User: The target is a bacterial MBG domain-containing protein: MQIEGHLGPYQFAGAPVQGTNEVQTLTIGGTPTGGTFKLAFDGHTSSAIAWSATNATLLANIQAALDAMPNVGANGIVAAAGTLTNGIGTITLTFGANLANLAVPTISVANNSLTGTAPTLAVAETTPGVAATMRGAGKGALLIDTTNAKLYINTGTGLDPTWTVVGTQT

The starting minibinder is: DLYLAVPVERKEDAFRVKRVVNELVEEYGLPSLDVVPSNQPGGKLAIVVMSKKDEEEQSEEYYKKVREELEEARKLIEEWKKSQ

Backbone model:
Amino acid sequence: MQIEGHLGPYQFAGAPVQGTNEVQTLTIGGTPTGGTFKLAFDGHTSSAIAWSATNATLLANIQAALDAMPNVGANGIVAAAGTLTNGIGTITLTFGANLANLAVPTISVANNSLTGTAPTLAVAETTPGVAATMRGAGKGALLIDTTNAKLYINTGTGLDPTWTVVGTQT
Amino acid sequence: DLYLAVPVERKEDAFRVKRVVNELVEEYGLPSLDVVPSNQPGGKLAIVVMSKKDEEEQSEEYYKKVREELEEARKLIEEWKKSQ
Repeated sequence: MQIEGHLGPYQFAGAPVQGTNEVQTLTIGGTPTGGTFKLAFDGHTSSAIAWSATNATLLANIQAALDAMPNVGANGIVAAAGTLTNGIGTITLTFGANLANLAVPTISVANNSLTGTAPTLAVAETTPGVAATMRGAGKGALLIDTTNAKLYINTGTGLDPTWTVVGTQT
Repeated sequence: DLYLAVPVERKEDAFRVKRVVNELVEEYGLPSLDVVPSNQPGGKLAIVVMSKKDEEEQSEEYYKKVREELEEARKLIEEWKKSQ
């Protein structure tokens, strides 16, 4: 089990983090009436995504196209309504599963073939993905936050650490 | 438990490195391994390969096999990095 002796102490400039999933926001603007669009992620382009004024249909179409991308996979990016009305507004794109706790490139819009009055598509990063601190450090491992002079112990596992402050440090 | 820590040069490369490592783990028939990003000391980022079974002690044969697999995985990853 202990190839590595992963009990530290490890030194970090700041408090340890559990990790954060990447979130990006797709914004659909103008007055679309139909048509299709494609999304691209790191050199892969999705199948055509049919626009719909029915939010649930639009989200399902986006989800199916993203799931089918080989560099994404099932639920690698989960589409959910933000402020979305009749297929216009914002859709959150949350990276999870195989893409959890990762910094990733921003999705780009490819081949906007929407119909209607000045339909627009844009994707922007909302929350940067961040890796959890020192995954691989065994239970009982020690970590020092050198900025705040705090000592932590991993009360979780190596895969899913829980960095707990040691003692009452007031 | 840590088998392999694959360094990642840029944050935006992490998901591609992770995917390649997953494919290697599956290709070599290494069941029940986790392949996850880890923020390492000094602001470094790595893709870590871990055993999912952390309650059982591993045999000498296990460690020998892990070393051999790490050698092979490292060669493939280095070749992949050159194609970047």

Advisor: Every structure and binding outcome here comes from computation rather than experiment.

User: Is a binder with methionine in place of Gln40 and glutamine in place of Val48 predicted to improve on the starting design, our reference?

Advisor: No, it is a large step backward. In the binder's strands, Gln40 rests against target Met134 and Val48 grazes target Arg135. The variant has no reliable docking position, so neither mutation can be singled out.

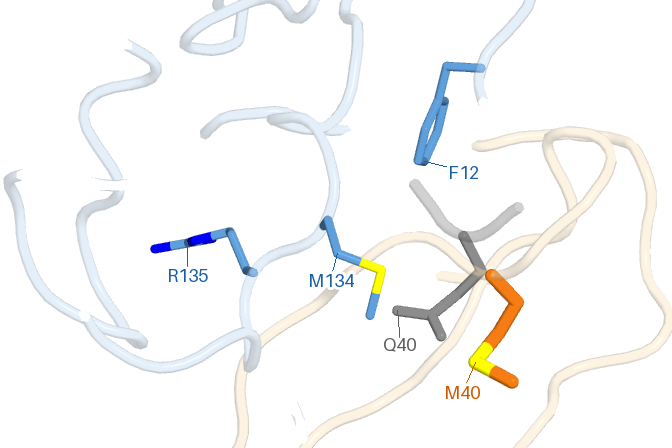
Methionine in place of Gln40, overlaid on the earlier pose near target Phe12, Met134 and Arg135, with the old side chain gray, the new orange and the target's residues blue. Only one of the repeated predictions is pictured each time, with dashes for its possible hydrogen bonds; the discussion ignores those that don't recur across predictions.

User: With proline in place of Glu56, would the complex be more or less stable?

Advisor: About equally stable, as modelled. This loop glutamate only brushes target Met1, and proline makes no lasting contact, so there seems little to lose. The reference stays.

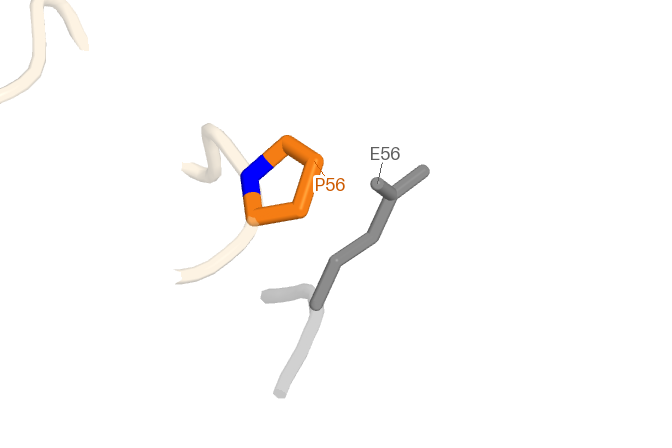
Proline in place of Glu56, with no target residue close enough to draw.

User: Would tryptophan in place of Pro37 make the binder better?

Advisor: Probably not; it looks worse. Pro37, in the binder's second strand, nestles against target Asn101, Leu102 and Ala131. The variant cannot be placed with confidence, perhaps because the bulky indole does not fit where the compact ring does.

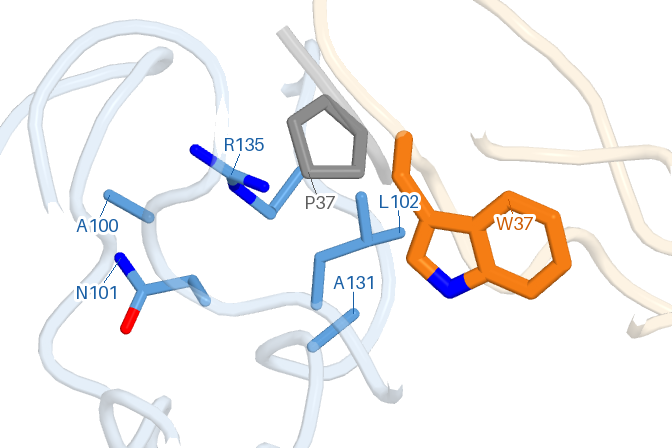
Tryptophan in place of Pro37, near target Asn101, Leu102 and Ala131.

User: Evaluate the effect of leucine in place of Lys18 on affinity.

Advisor: Predicted affinity decreases. Lys18 reaches from the binder's first helix to target Asn98, while the variant's placement is uncertain. Leucine is shorter and its side chain cannot hydrogen-bond, which may suit that polar neighbour poorly.

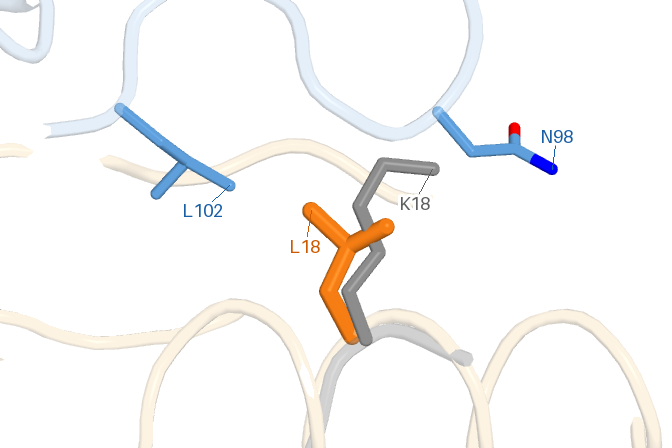
Leucine in place of Lys18, near target Asn98 and Leu102.

User: Up, down or flat: how does asparagine in place of Met50 affect binding?

Advisor: Sharply down, in the prediction. Met50, in the binder's third strand, lies against target Gly136, Gly158 and Leu159, and the variant finds no dependable fit. A short, polar amide probably cannot cover that patch as a flexible, hydrophobic chain does.

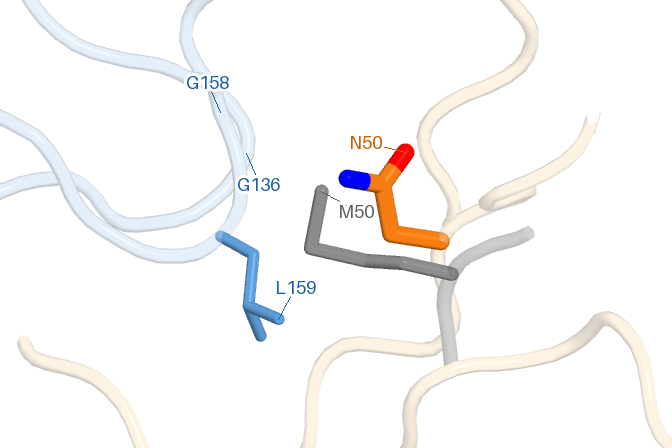
Asparagine in place of Met50, overlaid on the earlier pose near target Gly136, Gly158 and Leu159.

User: Verdict on arginine in place of Leu45?

Advisor: Predicted to be detrimental. This third-strand leucine only skims target Ala131, and with arginine the docking becomes uncertain. So slight a contact does not explain the loss.

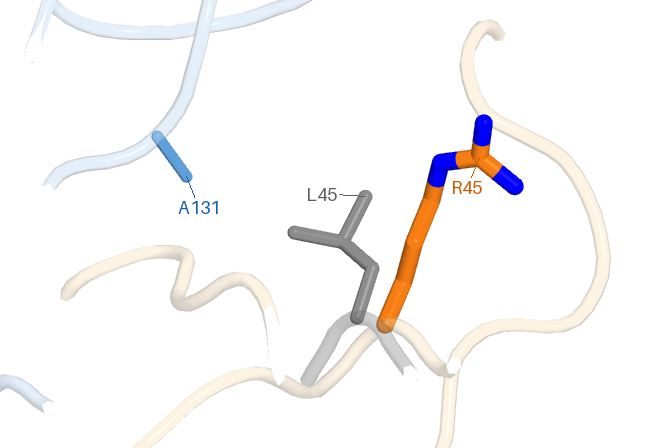
Arginine in place of Leu45, overlaid on the earlier pose near target Ala131.

User: Is glycine in place of Asp1 predicted to improve on the reference?

Advisor: Yes, it is an improvement. The aspartate at the binder's tip leans on target Met1, whereas glycine has no persistent contact. Removing a charged side chain from beside a hydrophobic one may help. This variant becomes the reference.

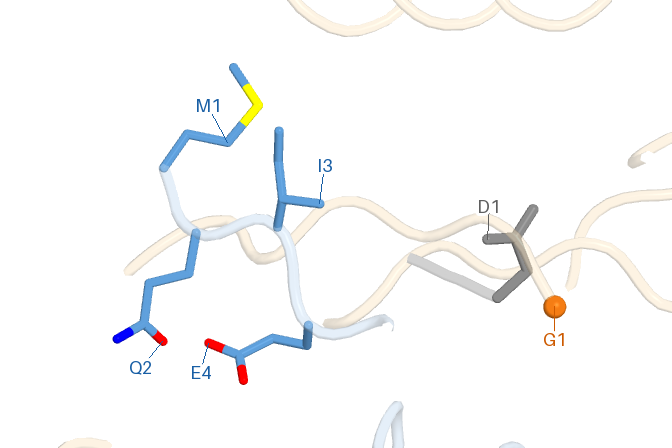
Glycine in place of Asp1, near target Met1, Gln2, Ile3 and Glu4.

User: With isoleucine in place of Leu4 and leucine in place of Arg16, would the complex be more or less stable?

Advisor: Less stable, as modelled. Binder Arg16 forms a salt bridge with target Asp42, which leucine cannot keep. The binder shifts, and its Arg19 takes up that bridge. In the first strand, position 4 trades a faint contact with target Gln2 for one with target Met1. Either mutation could be responsible.

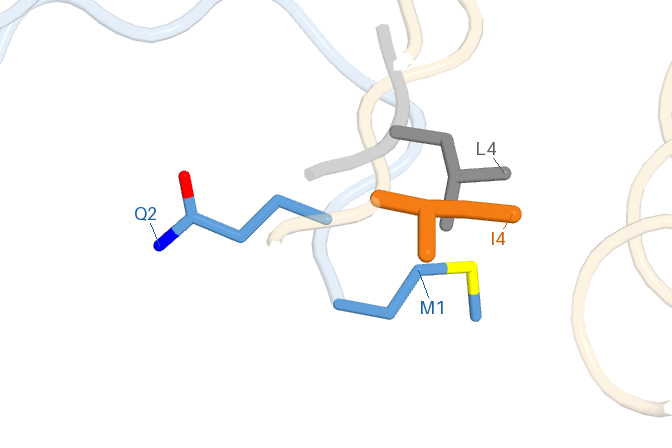
Isoleucine in place of Leu4, near target Met1 and Gln2.

User: Would glutamine in place of Asn22 and glutamate in place of Asp34 make the binder better?

Advisor: Probably, yes. Both lengthen a side chain while keeping its chemistry. Binder position 22 loses a glancing contact with target Asn98, and position 34 stays against target Leu159. Elsewhere, binder Leu4 and Val6 gain hydrophobic contacts with target Ile3 and Met1, respectively. The credit cannot be divided, and both mutations enter the reference.

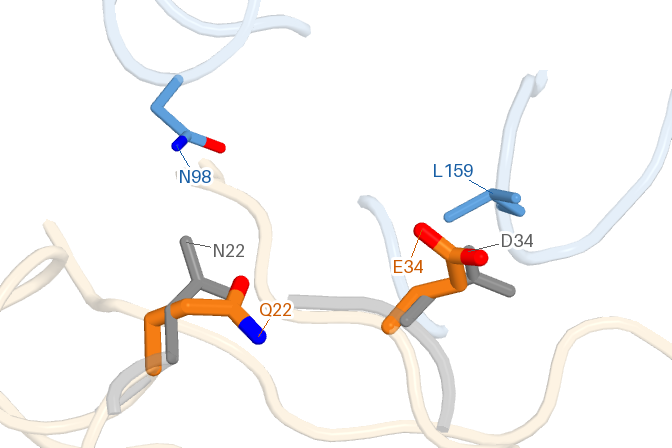
Glutamate in place of Asp34 and glutamine in place of Asn22, with target Asn98 and Leu159.

User: Evaluate the effect of lysine in place of Glu26 on affinity.

Advisor: Computed affinity increases. Neither residue keeps contact with the target from this first-helix position, so the charge reversal presumably acts indirectly. Binder Gln22 gains a hydrogen bond to target Asn98, binder Gln40 gains one to the backbone of target Arg135, and binder Leu70 meets target Ile3. Other contacts go, including a backbone hydrogen bond between binder Ala5 and target Gln2. Lys26 is carried forward.

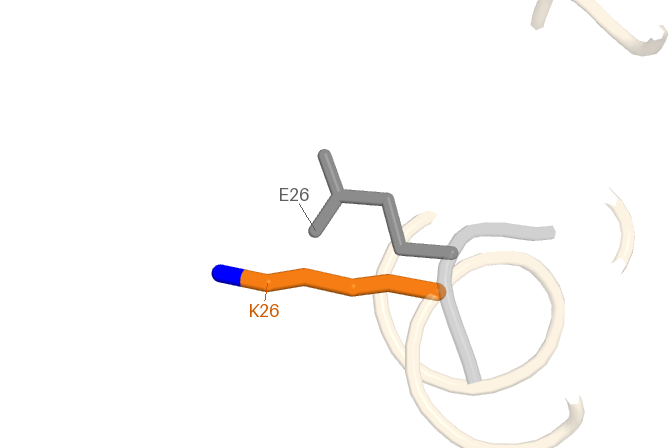
Lysine in place of Glu26, with no target residue close enough to draw.

User: Up, down or flat: how does binding respond to glutamate in place of Val36 and tryptophan in place of Met50?

Advisor: Far down, by prediction. Binder Glu36 keeps valine's contacts with target Arg135 and Leu159 and adds a salt bridge to that arginine. Tryptophan touches the same target residues as methionine, but binder Glu34 loses target Leu159. Crowding or a partly buried charge might outweigh the new bridge, though neither mutation is tested alone.

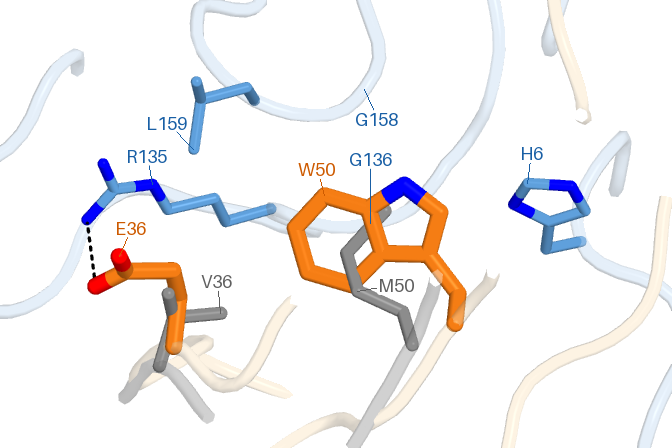
Tryptophan in place of Met50 and glutamate in place of Val36, near target Arg135, Gly136, Gly158 and Leu159.

User: Verdict on isoleucine in place of Leu4 by itself?

Advisor: Detrimental, as computed. Both isomers touch target Met1, but binder Pro7 loses that residue, binder Tyr3 loses target Met134, and binder Gln40 loses its hydrogen bond to target Arg135. Branching closer to the backbone may nudge the neighbouring residues out of position.

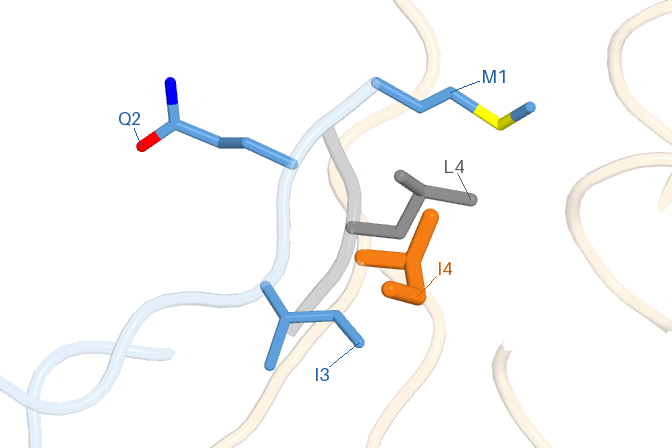
Isoleucine in place of Leu4, near target Met1, Gln2 and Ile3.

User: Is methionine in place of Leu4 predicted to be an improvement?

Advisor: No, a step backward. Methionine gives up leucine's contact with target Met1, and binder Leu70 and Glu71 lose target Ile3. New hydrogen bonds from binder Asp54 to the backbone of target Lys139 and Gly158 apparently do not compensate. Together with isoleucine, this suggests that leucine's shape matters beyond its hydrophobicity.

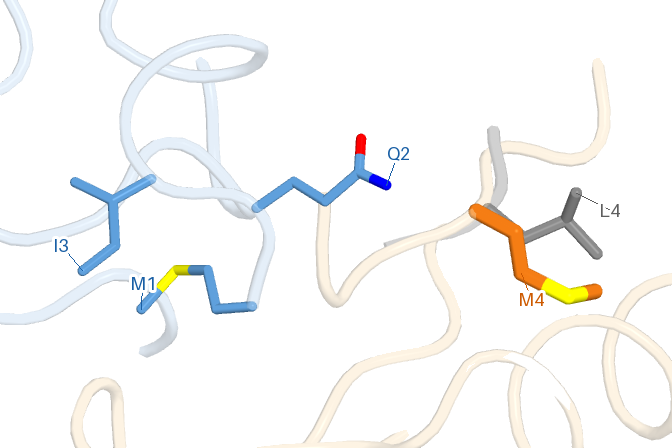
Methionine in place of Leu4, near target Met1, Gln2 and Ile3.

User: With glutamine in place of Arg67, would the complex be more or less stable?

Advisor: It is expected to be about equally stable. From the binder's second helix, either residue only grazes target Ile3. Changes elsewhere may cancel out: binder Glu56 gains a salt bridge with target Lys139, for example, while binder Pro7 and Glu78 lose packing against target Met1. The reference keeps arginine.

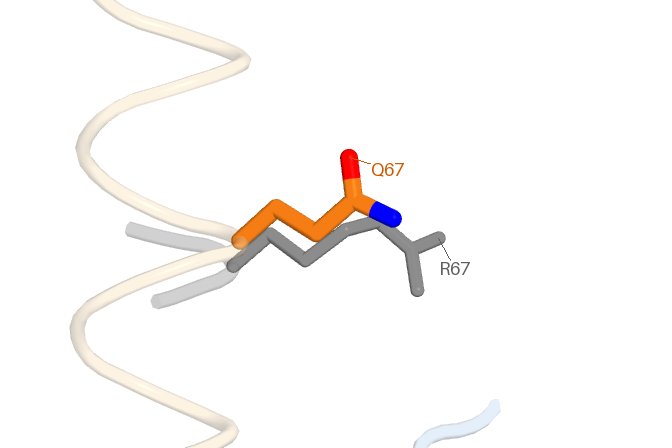
Glutamine in place of Arg67, with no target residue close enough to draw.

User: Would glutamate in place of Ala5 and isoleucine in place of Arg19 make the binder better?

Advisor: Probably not; it looks far worse. In the reference, binder Arg19 forms a salt bridge with target Asp42, and binder Ala5 brushes target Met1. Neither replacement holds a contact, and binder Tyr3 loses its backbone hydrogen bond with target Glu4. The missing charge pair is a plausible cause, but the glutamate may also contribute.

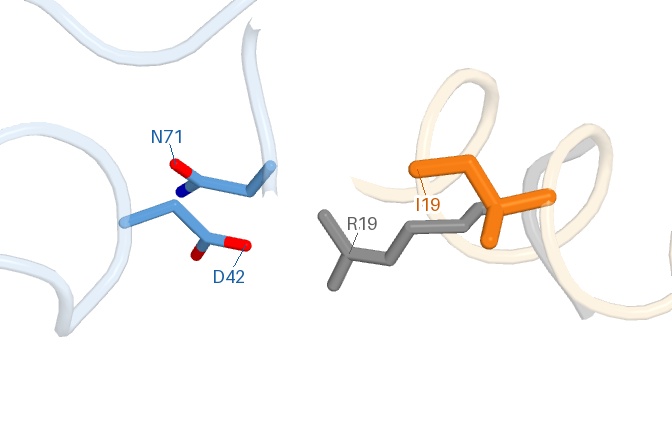
Isoleucine in place of Arg19, near target Asp42 and Asn71.

User: Evaluate the effect of methionine in place of Phe15 on affinity.

Advisor: Predicted affinity decreases greatly. Phe15, in the binder's first helix, sits against target Asp42 and Pro105. Methionine keeps Asp42 and reaches target Phe41, Leu99, Leu102 and Val104, but loses Pro105. Binder Leu70 and Glu71 also part from target Ile3. A rigid aromatic face against proline may be worth more than a flexible chain's wider reach.

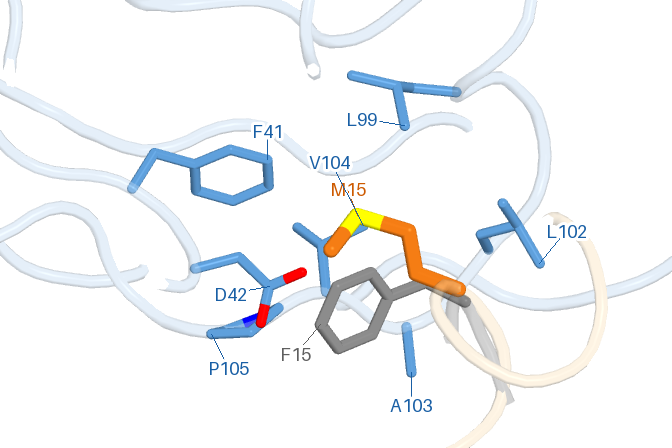
Methionine in place of Phe15, near target Phe41, Asp42, Leu99, Leu102, Val104 and Pro105.

User: Up, down or flat: how does glutamate in place of Met50 affect binding?

Advisor: Steeply down, as modelled. Methionine's packing against target Gly136, Gly158 and Leu159 gives way to faint contact with target Gly136 and Ala137. Binder Gln40 and Glu78 also lose hydrogen bonds to the target's backbone. A carboxylate is costly to bury and, like asparagine, seems too polar for this patch.

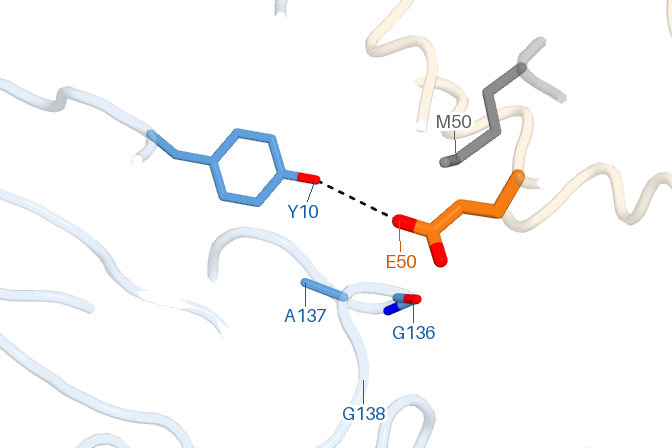
Glutamate in place of Met50, with the old binder overlaid on the new pose near target Tyr10, Gly136, Ala137 and Gly138.

User: Which design is best overall?

Advisor: The one with glycine in place of Asp1, glutamine in place of Asn22, lysine in place of Glu26 and glutamate in place of Asp34. It is predicted to bind far better than the start, with a confidently modelled interface.

Its sequence is: GLYLAVPVERKEDAFRVKRVVQELVKEYGLPSLEVVPSNQPGGKLAIVVMSKKDEEEQSEEYYKKVREELEEARKLIEEWKKSQ

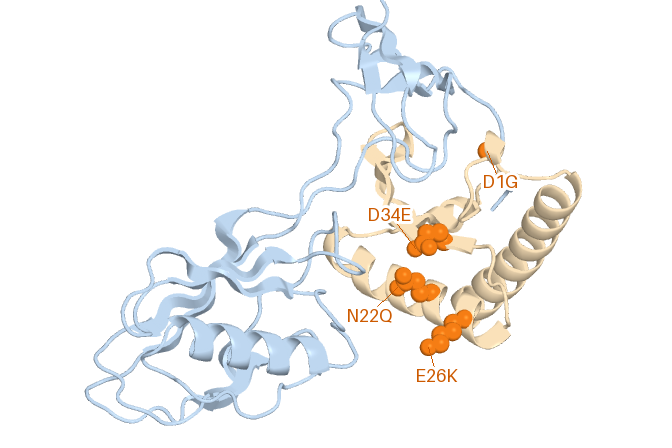
The final complex, with the target pale blue, the binder pale orange and side chains that differ from the start as orange spheres.

User: What does this target want from a binder?

Advisor: The predictions favor aromatic Phe15 against target Pro105, hydrophobic Met50 over target Gly136, Gly158 and Leu159, and leucine at binder position 4 beside target Met1. They favor compact Val36 and Pro37 in the binder's second strand, where Ser38, Asn39 and Gln40 hydrogen-bond to the target's backbone. Long polar side chains suit the binder's first helix, with Arg19 pairing with target Asp42, and Lys18 and Gln22 bonding to target Asn98. Binder Gly1 and Lys26 are favored without steady contact.

They disfavor short polar or acidic residues at position 50, bulk at 37, arginine at 45, and hydrophobic replacements for the first helix's basic contact residues, though only Lys18 is tested alone. At positions 4 and 15, even conservative hydrophobic swaps weaken predicted binding.